# A nanobody against a DUF3859 domain

Our starting design is a nanobody that lays its CDR3 loop across the strands and loops of a DUF3859 domain-containing protein from Bacteroidia, with CDR1 and CDR2 alongside. Every structure here is computed, and every verdict on binding comes from a prediction rather than an experiment.

The target: MRRKNPIFKIYSYGEYSRWNRESKEIPKILNFTTTIEAEIGTEFGYVLHIKNGKSENIKYKIEHPPFKNENGEIVPPFEGWEFIRTNDYRFYLGDCIWEPLEDKLGDWELTTYHNGKAVAKKLFKVVKKEN

The starting nanobody, numbered sequentially along the chain: QVQLQESGGGLEQAGDSLRLSCAASGLTLSNYPMGWFRQAPGKEREFVAYIGPGGSYTYYTNSVKGRFTISRDNAKNTVYLQMNSLKPEDTAVYYCARQPRPSYSPFEDYYDYWGQGTQVTVSS

This is the structural model for those sequences.
Amino acid sequence: MRRKNPIFKIYSYGEYSRWNRESKEIPKILNFTTTIEAEIGTEFGYVLHIKNGKSENIKYKIEHPPFKNENGEIVPPFEGWEFIRTNDYRFYLGDCIWEPLEDKLGDWELTTYHNGKAVAKKLFKVVKKEN
Amino acid sequence: QVQLQESGGGLEQAGDSLRLSCAASGLTLSNYPMGWFRQAPGKEREFVAYIGPGGSYTYYTNSVKGRFTISRDNAKNTVYLQMNSLKPEDTAVYYCARQPRPSYSPFEDYYDYWGQGTQVTVSS
Repeated sequence: MRRKNPIFKIYSYGEYSRWNRESKEIPKILNFTTTIEAEIGTEFGYVLHIKNGKSENIKYKIEHPPFKNENGEIVPPFEGWEFIRTNDYRFYLGDCIWEPLEDKLGDWELTTYHNGKAVAKKLFKVVKKEN
Repeated sequence: QVQLQESGGGLEQAGDSLRLSCAASGLTLSNYPMGWFRQAPGKEREFVAYIGPGGSYTYYTNSVKGRFTISRDNAKNTVYLQMNSLKPEDTAVYYCARQPRPSYSPFEDYYDYWGQGTQVTVSS
């Protein structure tokens, strides 16, 4: 069978329901937005729909505000990879706001790469949820 | 088949040190964040410590900061919790857990594989 080229499309982006590890399902989209009005527990990111990508690898990166670890060092971007198991695959890339809130405010850029090229990118502005 | 196994628990005196280990079989830890949780009798399980895949980010609940250190050895597929200056309130069953997705968040519902737990008891 001739192999088709992978297709990448952002299916949804913004605020999501809390991710439930027991269900293995991706979180439910709640609000399509790139401005995230955050409090502790706010989940945000994007869902990437991947067609014809079985047995491919993707890499991802989460660039975030310059919050620090216990040693006072700026935490580098979060990086990882995902193996694509099917030719109709949904990949959620995101994070959930945790304490302290203040050093998580600002720009978060989420990028997915395939073969060294960005195939999805979204910039979120995380701001404090107003009462 | 697929499991996380904690070890190193025991009975200690207040002020003592103890090192917990969490070894994985049937799954790889190196690309995933890991955490330690604990559950005292009659209480809800609570977050203790988090470590990112590369080990560059760690995060602790306030009650253990400065006393506990989480670390990892990805070559050995193992995560550790060094517990210094133990207190009676550290008495609990300690669990290690793996997050299947990229997240800095320590929230319990972000973890998909859990160990069986190891008992730590600290007497005064």

In CDR3, Tyr104 nestles among the target's Phe67, Val75, Phe78 and Trp98. The nanobody's Ser103 and Ser105 hydrogen-bond to target Asp95, and its Asp109 pairs with target Arg18. We compare each design with the baseline, the best so far.

## CDR2 and the CDR3 contact face

Our first design combines S56V in CDR2 with F107N in CDR3, and is predicted to bind more tightly. Ser56 gives up target Pro76, Phe107 gives up a patch including Ile40, Cys96 and Trp98, and neither replacement finds a lasting partner. The pose shifts, however, bringing the nanobody's Tyr57 against target Pro76 and its Tyr59 against Asn69 and Glu70. That repositioning may explain the gain. Both changes enter the baseline.

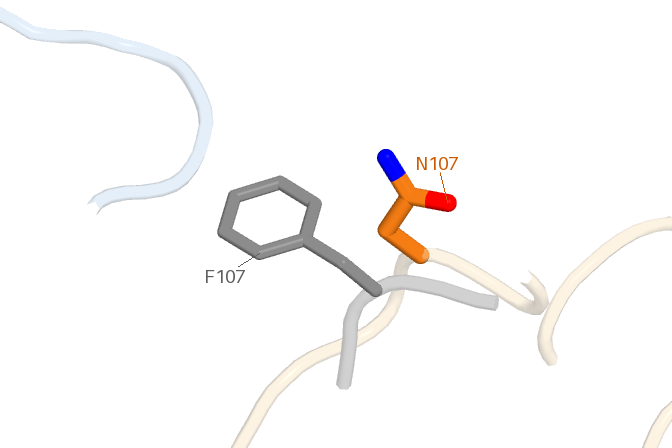
F107N with the old binder overlaid on the new pose, old side chain gray and new orange; target residues, blue in these close-ups, are too distant to appear. In every panel, a dashed line is a polar contact in that particular model; the text goes by what most predictions agree on, which may be fewer bonds.

Next come R101F, N107F and Y110R, and predicted binding improves. Phe101 trades arginine's salt bridge with target Glu43 for hydrophobic contact with Ile26, Pro27 and Tyr92, still touching Trp19. Arg110 takes over that salt bridge, despite lying near the target's positive Arg18. The restored Phe107 meets target Arg18, Cys96 and Trp98. Rings and charge seem well matched to their surroundings, though we cannot divide the credit. This becomes the baseline.

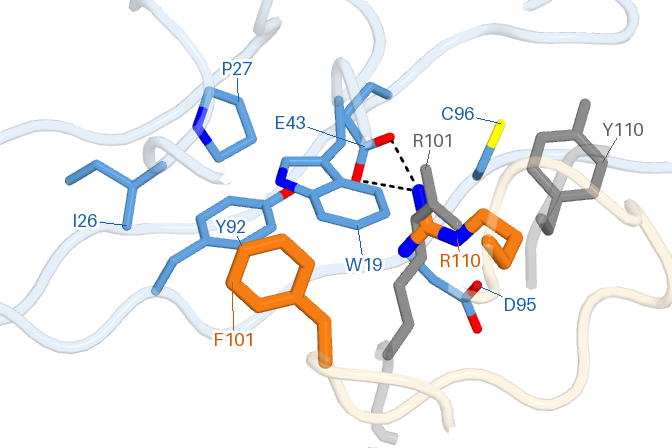
R101F and Y110R with target Trp19, Ile26, Pro27, Glu43 and Tyr92.

## Around the target's Asp95, Trp98 and Lys24

With S103K and S105V in CDR3, predicted binding is sharply reduced, and no reliable pose emerges. Ser103 donates a hydrogen bond to target Asp95, and Ser105 rests against Trp98. Lysine might seem a natural partner for aspartate, but this spot may need short, polar side chains.

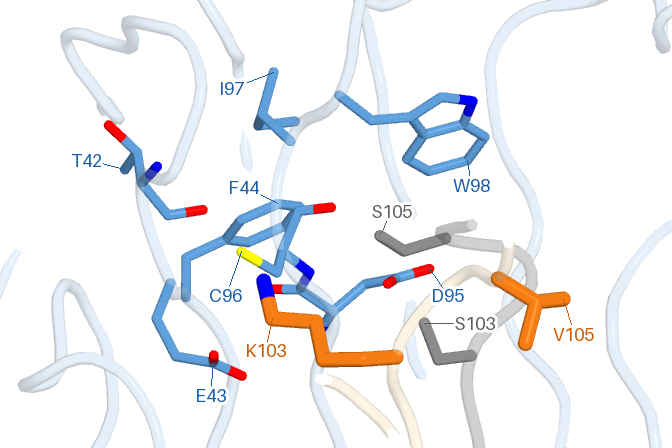
S103K and S105V overlaid on the baseline pose, with target Asp95, Cys96 and Trp98.

Pairing Y111K with Y113L, late in CDR3, is predicted to impair binding severely, leaving the placement uncertain. Tyr111 only grazes target Trp19 and Arg21, while Tyr113 leans on Lys24. A lysine may be unwelcome near those positive residues, or Tyr111 may support the loop itself.

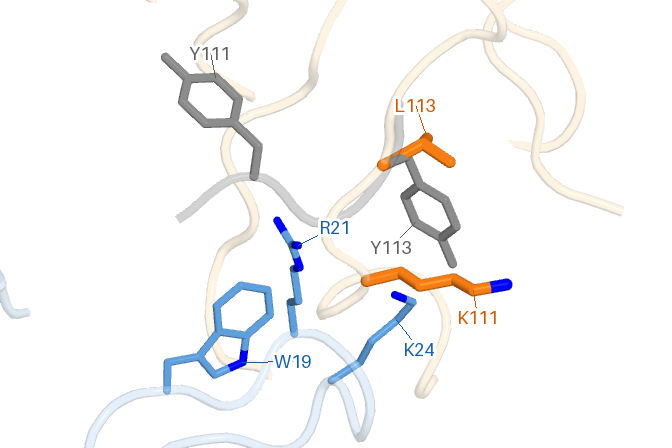
Y111K and Y113L overlaid on the baseline pose, with target Trp19, Arg21 and Lys24.

A design carrying S105R, D109Y and Y113L is predicted to bind far more weakly. It has no dependable pose, so we reason from the baseline. Tyrosine cannot keep Asp109's salt bridge to target Arg18, arginine may crowd Trp98, and leucine removes the ring beside Lys24.

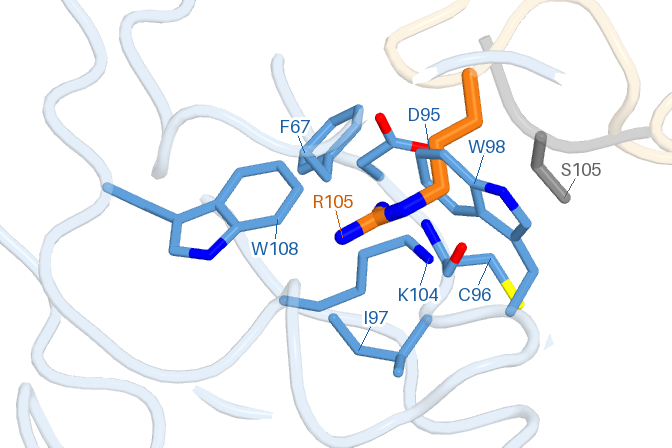
S105R overlaid on the baseline pose, with target Asp95, Cys96, Trp98 and Lys104.

Y104W together with R110H greatly reduces predicted binding, and the model cannot settle the complex. Tryptophan may be too large for Tyr104's place among target Val75, Phe78 and Trp98. Histidine, shorter and mostly neutral, is a poor substitute for Arg110 opposite Glu43.

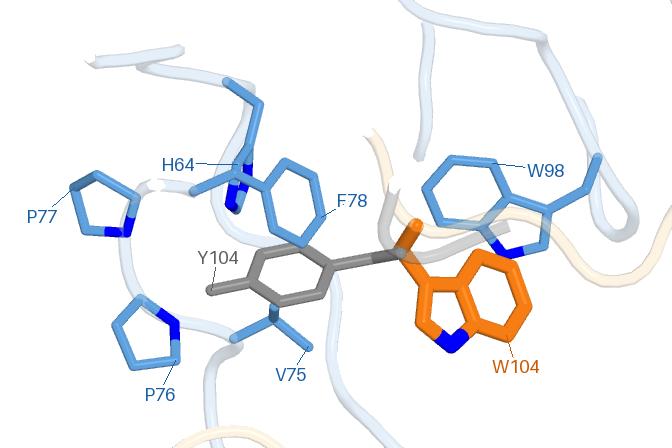
Y104W with target His64, Val75, Phe78 and Trp98.

## CDR1 and the middle of CDR3

Now we try S30F and P33W in CDR1 with S105F in CDR3. Predicted binding falls steeply, with no trustworthy pose. In the baseline, these positions lie by target Trp81, Phe78 and Trp98, respectively. Aromatic neighbors can welcome another ring, but there may be no room for this much bulk.

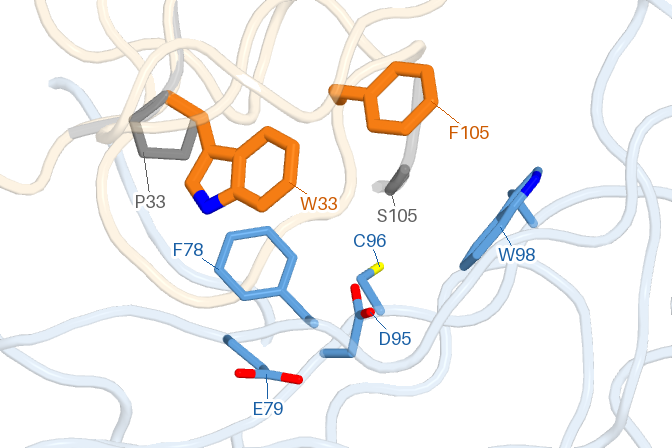
S105F and P33W overlaid on the baseline pose, with target Phe78, Glu79 and Trp98.

S30R with P106F is predicted to impair binding heavily, and the pose is unresolved. Ser30 only brushes target Trp81, whereas Pro106 sits against Trp98. Proline also restricts the backbone, so replacing it could loosen CDR3.

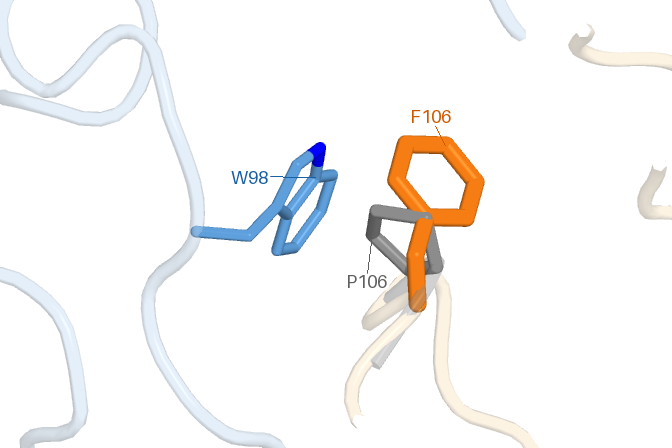
P106F with target Trp98.

The single change F107L is predicted to weaken binding. Leucine keeps the contact with target Trp98 but loses Arg18 and Cys96. Hydrophobicity alone seems insufficient here, and the broad, flat ring probably spans the patch better.

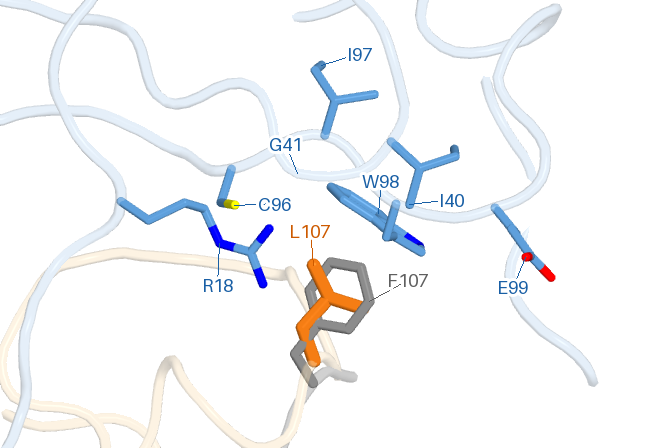
F107L with target Arg18, Ile40, Cys96 and Trp98.

For P102I with Y111D, predicted binding is much reduced, and we get no credible pose. Pro102 fits against target Tyr60, Phe78 and Leu93, and isoleucine may disturb both that fit and the loop's bend. Aspartate removes Tyr111's ring beside target Trp19 and Arg21, and its opposite charge to Arg21 does not rescue the design.

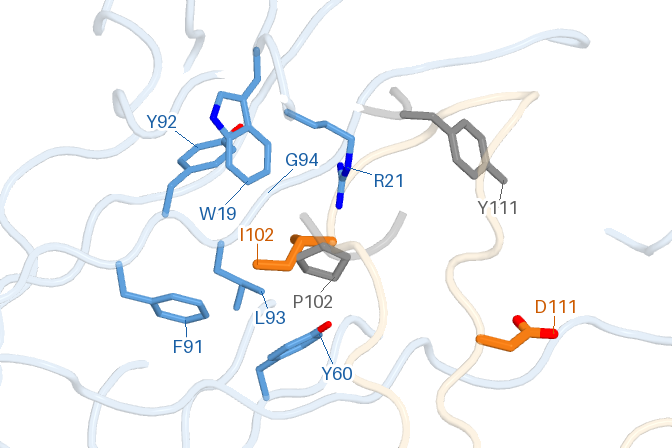
P102I and Y111D with target Trp19, Arg21, Tyr60 and Leu93.

The combination P102A, P106V and Y113R is predicted to bind much more weakly, without a well-defined placement. Losing the prolines that meet target Phe78 and Trp98 may leave CDR3 too flexible. The arginine also brings positive charge toward target Lys24.

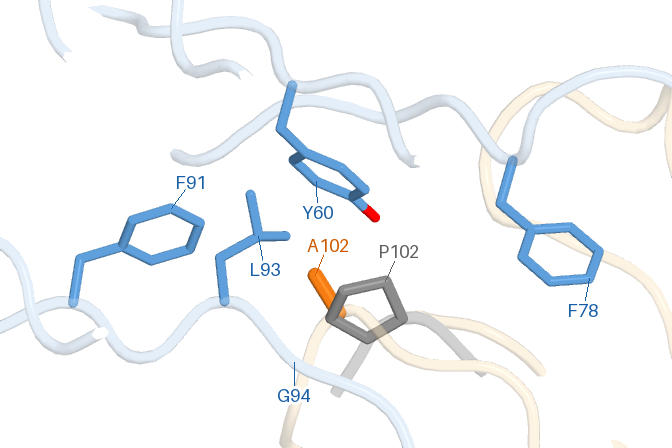
P102A with target Tyr60, Phe78 and Leu93.

S30M and P106Y bring a large drop in predicted binding. Met30 makes no persistent contact, while Tyr106 still touches target Trp98. Elsewhere, the nanobody's Pro53 leaves target Trp81, and hydrogen bonds to target Asn69 and Asn71 disappear. Perhaps proline's shape matters beyond its contact, though we have not changed it alone.

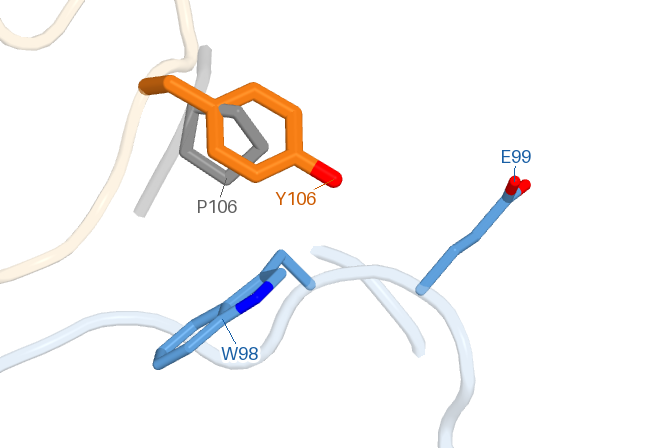
P106Y with target Trp98 and Glu99.

## The flanks of CDR3

On its own, R110Y is predicted to impair binding greatly, and no convincing pose remains. Tyrosine cannot form Arg110's salt bridge with target Glu43. Why is it tolerated in our starting design and the first variant? Both have Arg101, which pairs with Glu43 in that variant. With Phe101 in place, the job apparently falls to position 110.

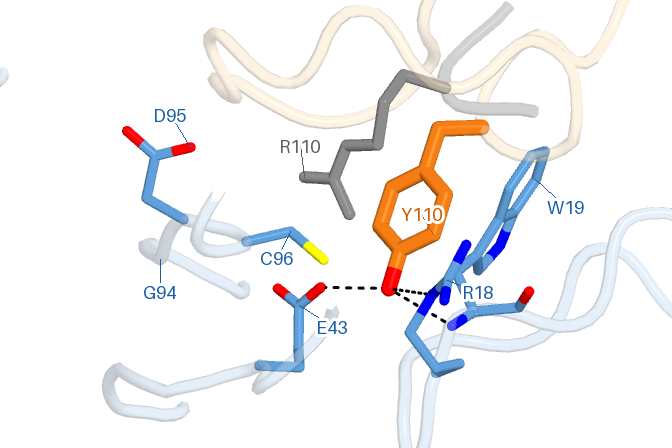
R110Y with target Arg18, Glu43, Asp95 and Cys96.

When we make F101Y and Y111F, predicted binding is reduced. Tyr101 gains a hydrogen bond to target Trp19 but loses Ile26 and Pro27, while Phe111 skims Trp19 and Arg21 just as tyrosine does. The added hydroxyl may suit that hydrophobic patch poorly, although either change could be responsible.

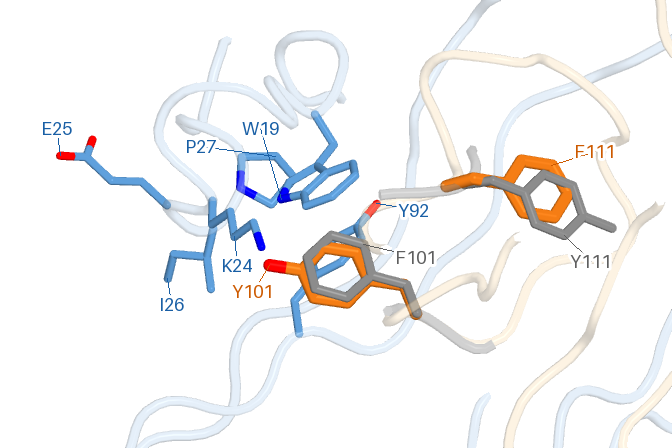
F101Y and Y111F with target Trp19, Ile26, Pro27 and Tyr92.

Y113L by itself leaves predicted binding essentially unchanged, so we keep the baseline. Leucine lets go of target Lys24, while CDR1 and CDR2 exchange some contacts. The Lys24 contact appears dispensable, which points to the accompanying changes in the earlier designs containing Y113L.

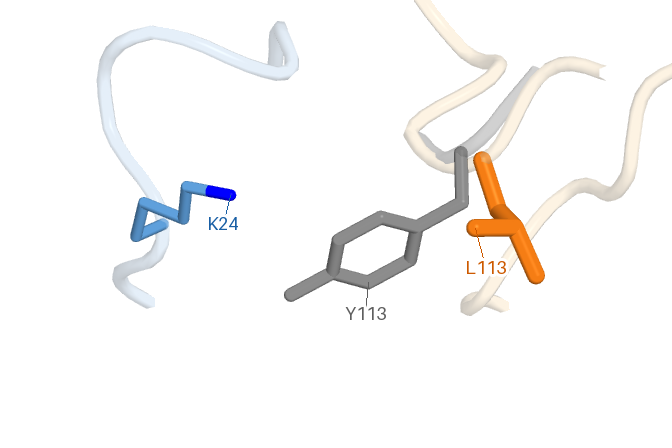
Y113L with target Lys24.

With Q99K, at the start of CDR3, the nanobody is predicted to bind far more tightly. Neither glutamine nor lysine holds a target contact, so direct contacts do not explain this. Elsewhere, the nanobody's Ser103 gains contact with target Phe78 and a backbone hydrogen bond to Asp95, while its Pro33 and Pro53 leave Phe78. Lysine may alter how the loop sits, or complement nearby negative charge from a distance. We keep it.

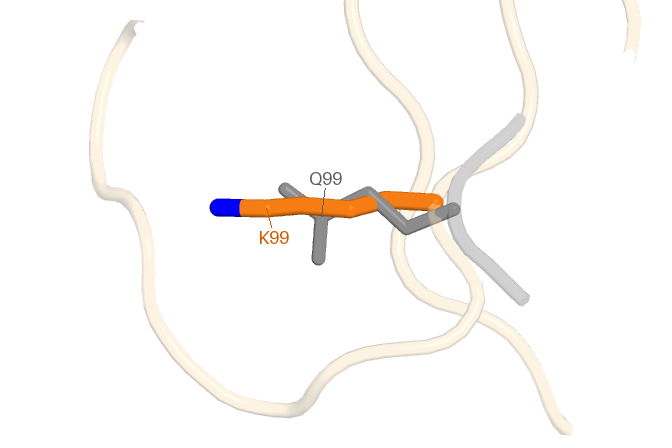
Q99K, with no target residue near enough to be drawn.

## The whole interface

The best design carries S56V, Q99K, R101F and Y110R. It has a confidently modelled interface and is predicted to bind far more tightly than the start.

Its sequence: QVQLQESGGGLEQAGDSLRLSCAASGLTLSNYPMGWFRQAPGKEREFVAYIGPGGVYTYYTNSVKGRFTISRDNAKNTVYLQMNSLKPEDTAVYYCARKPFPSYSPFEDRYDYWGQGTQVTVSS

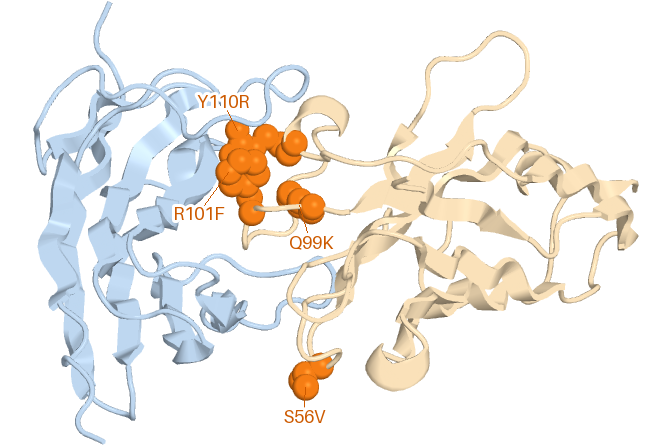
The final complex, target pale blue and nanobody pale orange, with side chains that differ from the start as orange spheres.

So what does this target want? The predictions favor an interface carried by CDR3, with phenylalanine at 101 against target Trp19 and Tyr92, tyrosine at 104 between Phe78 and Trp98, and phenylalanine rather than leucine at 107. They favor Arg110 opposite target Glu43 and Asp95, and Lys99 just outside the contact face. The nanobody's Tyr57 and Tyr59 add support from CDR2, while position 113 tolerates leucine.

On less direct evidence from combined changes, they favor keeping the prolines at 102 and 106, the small serines at 103 and 105, Tyr111, and Asp109 opposite target Arg18. They argue against adding bulk in the middle of CDR3, and against leaving the target's Glu43 without a positive partner.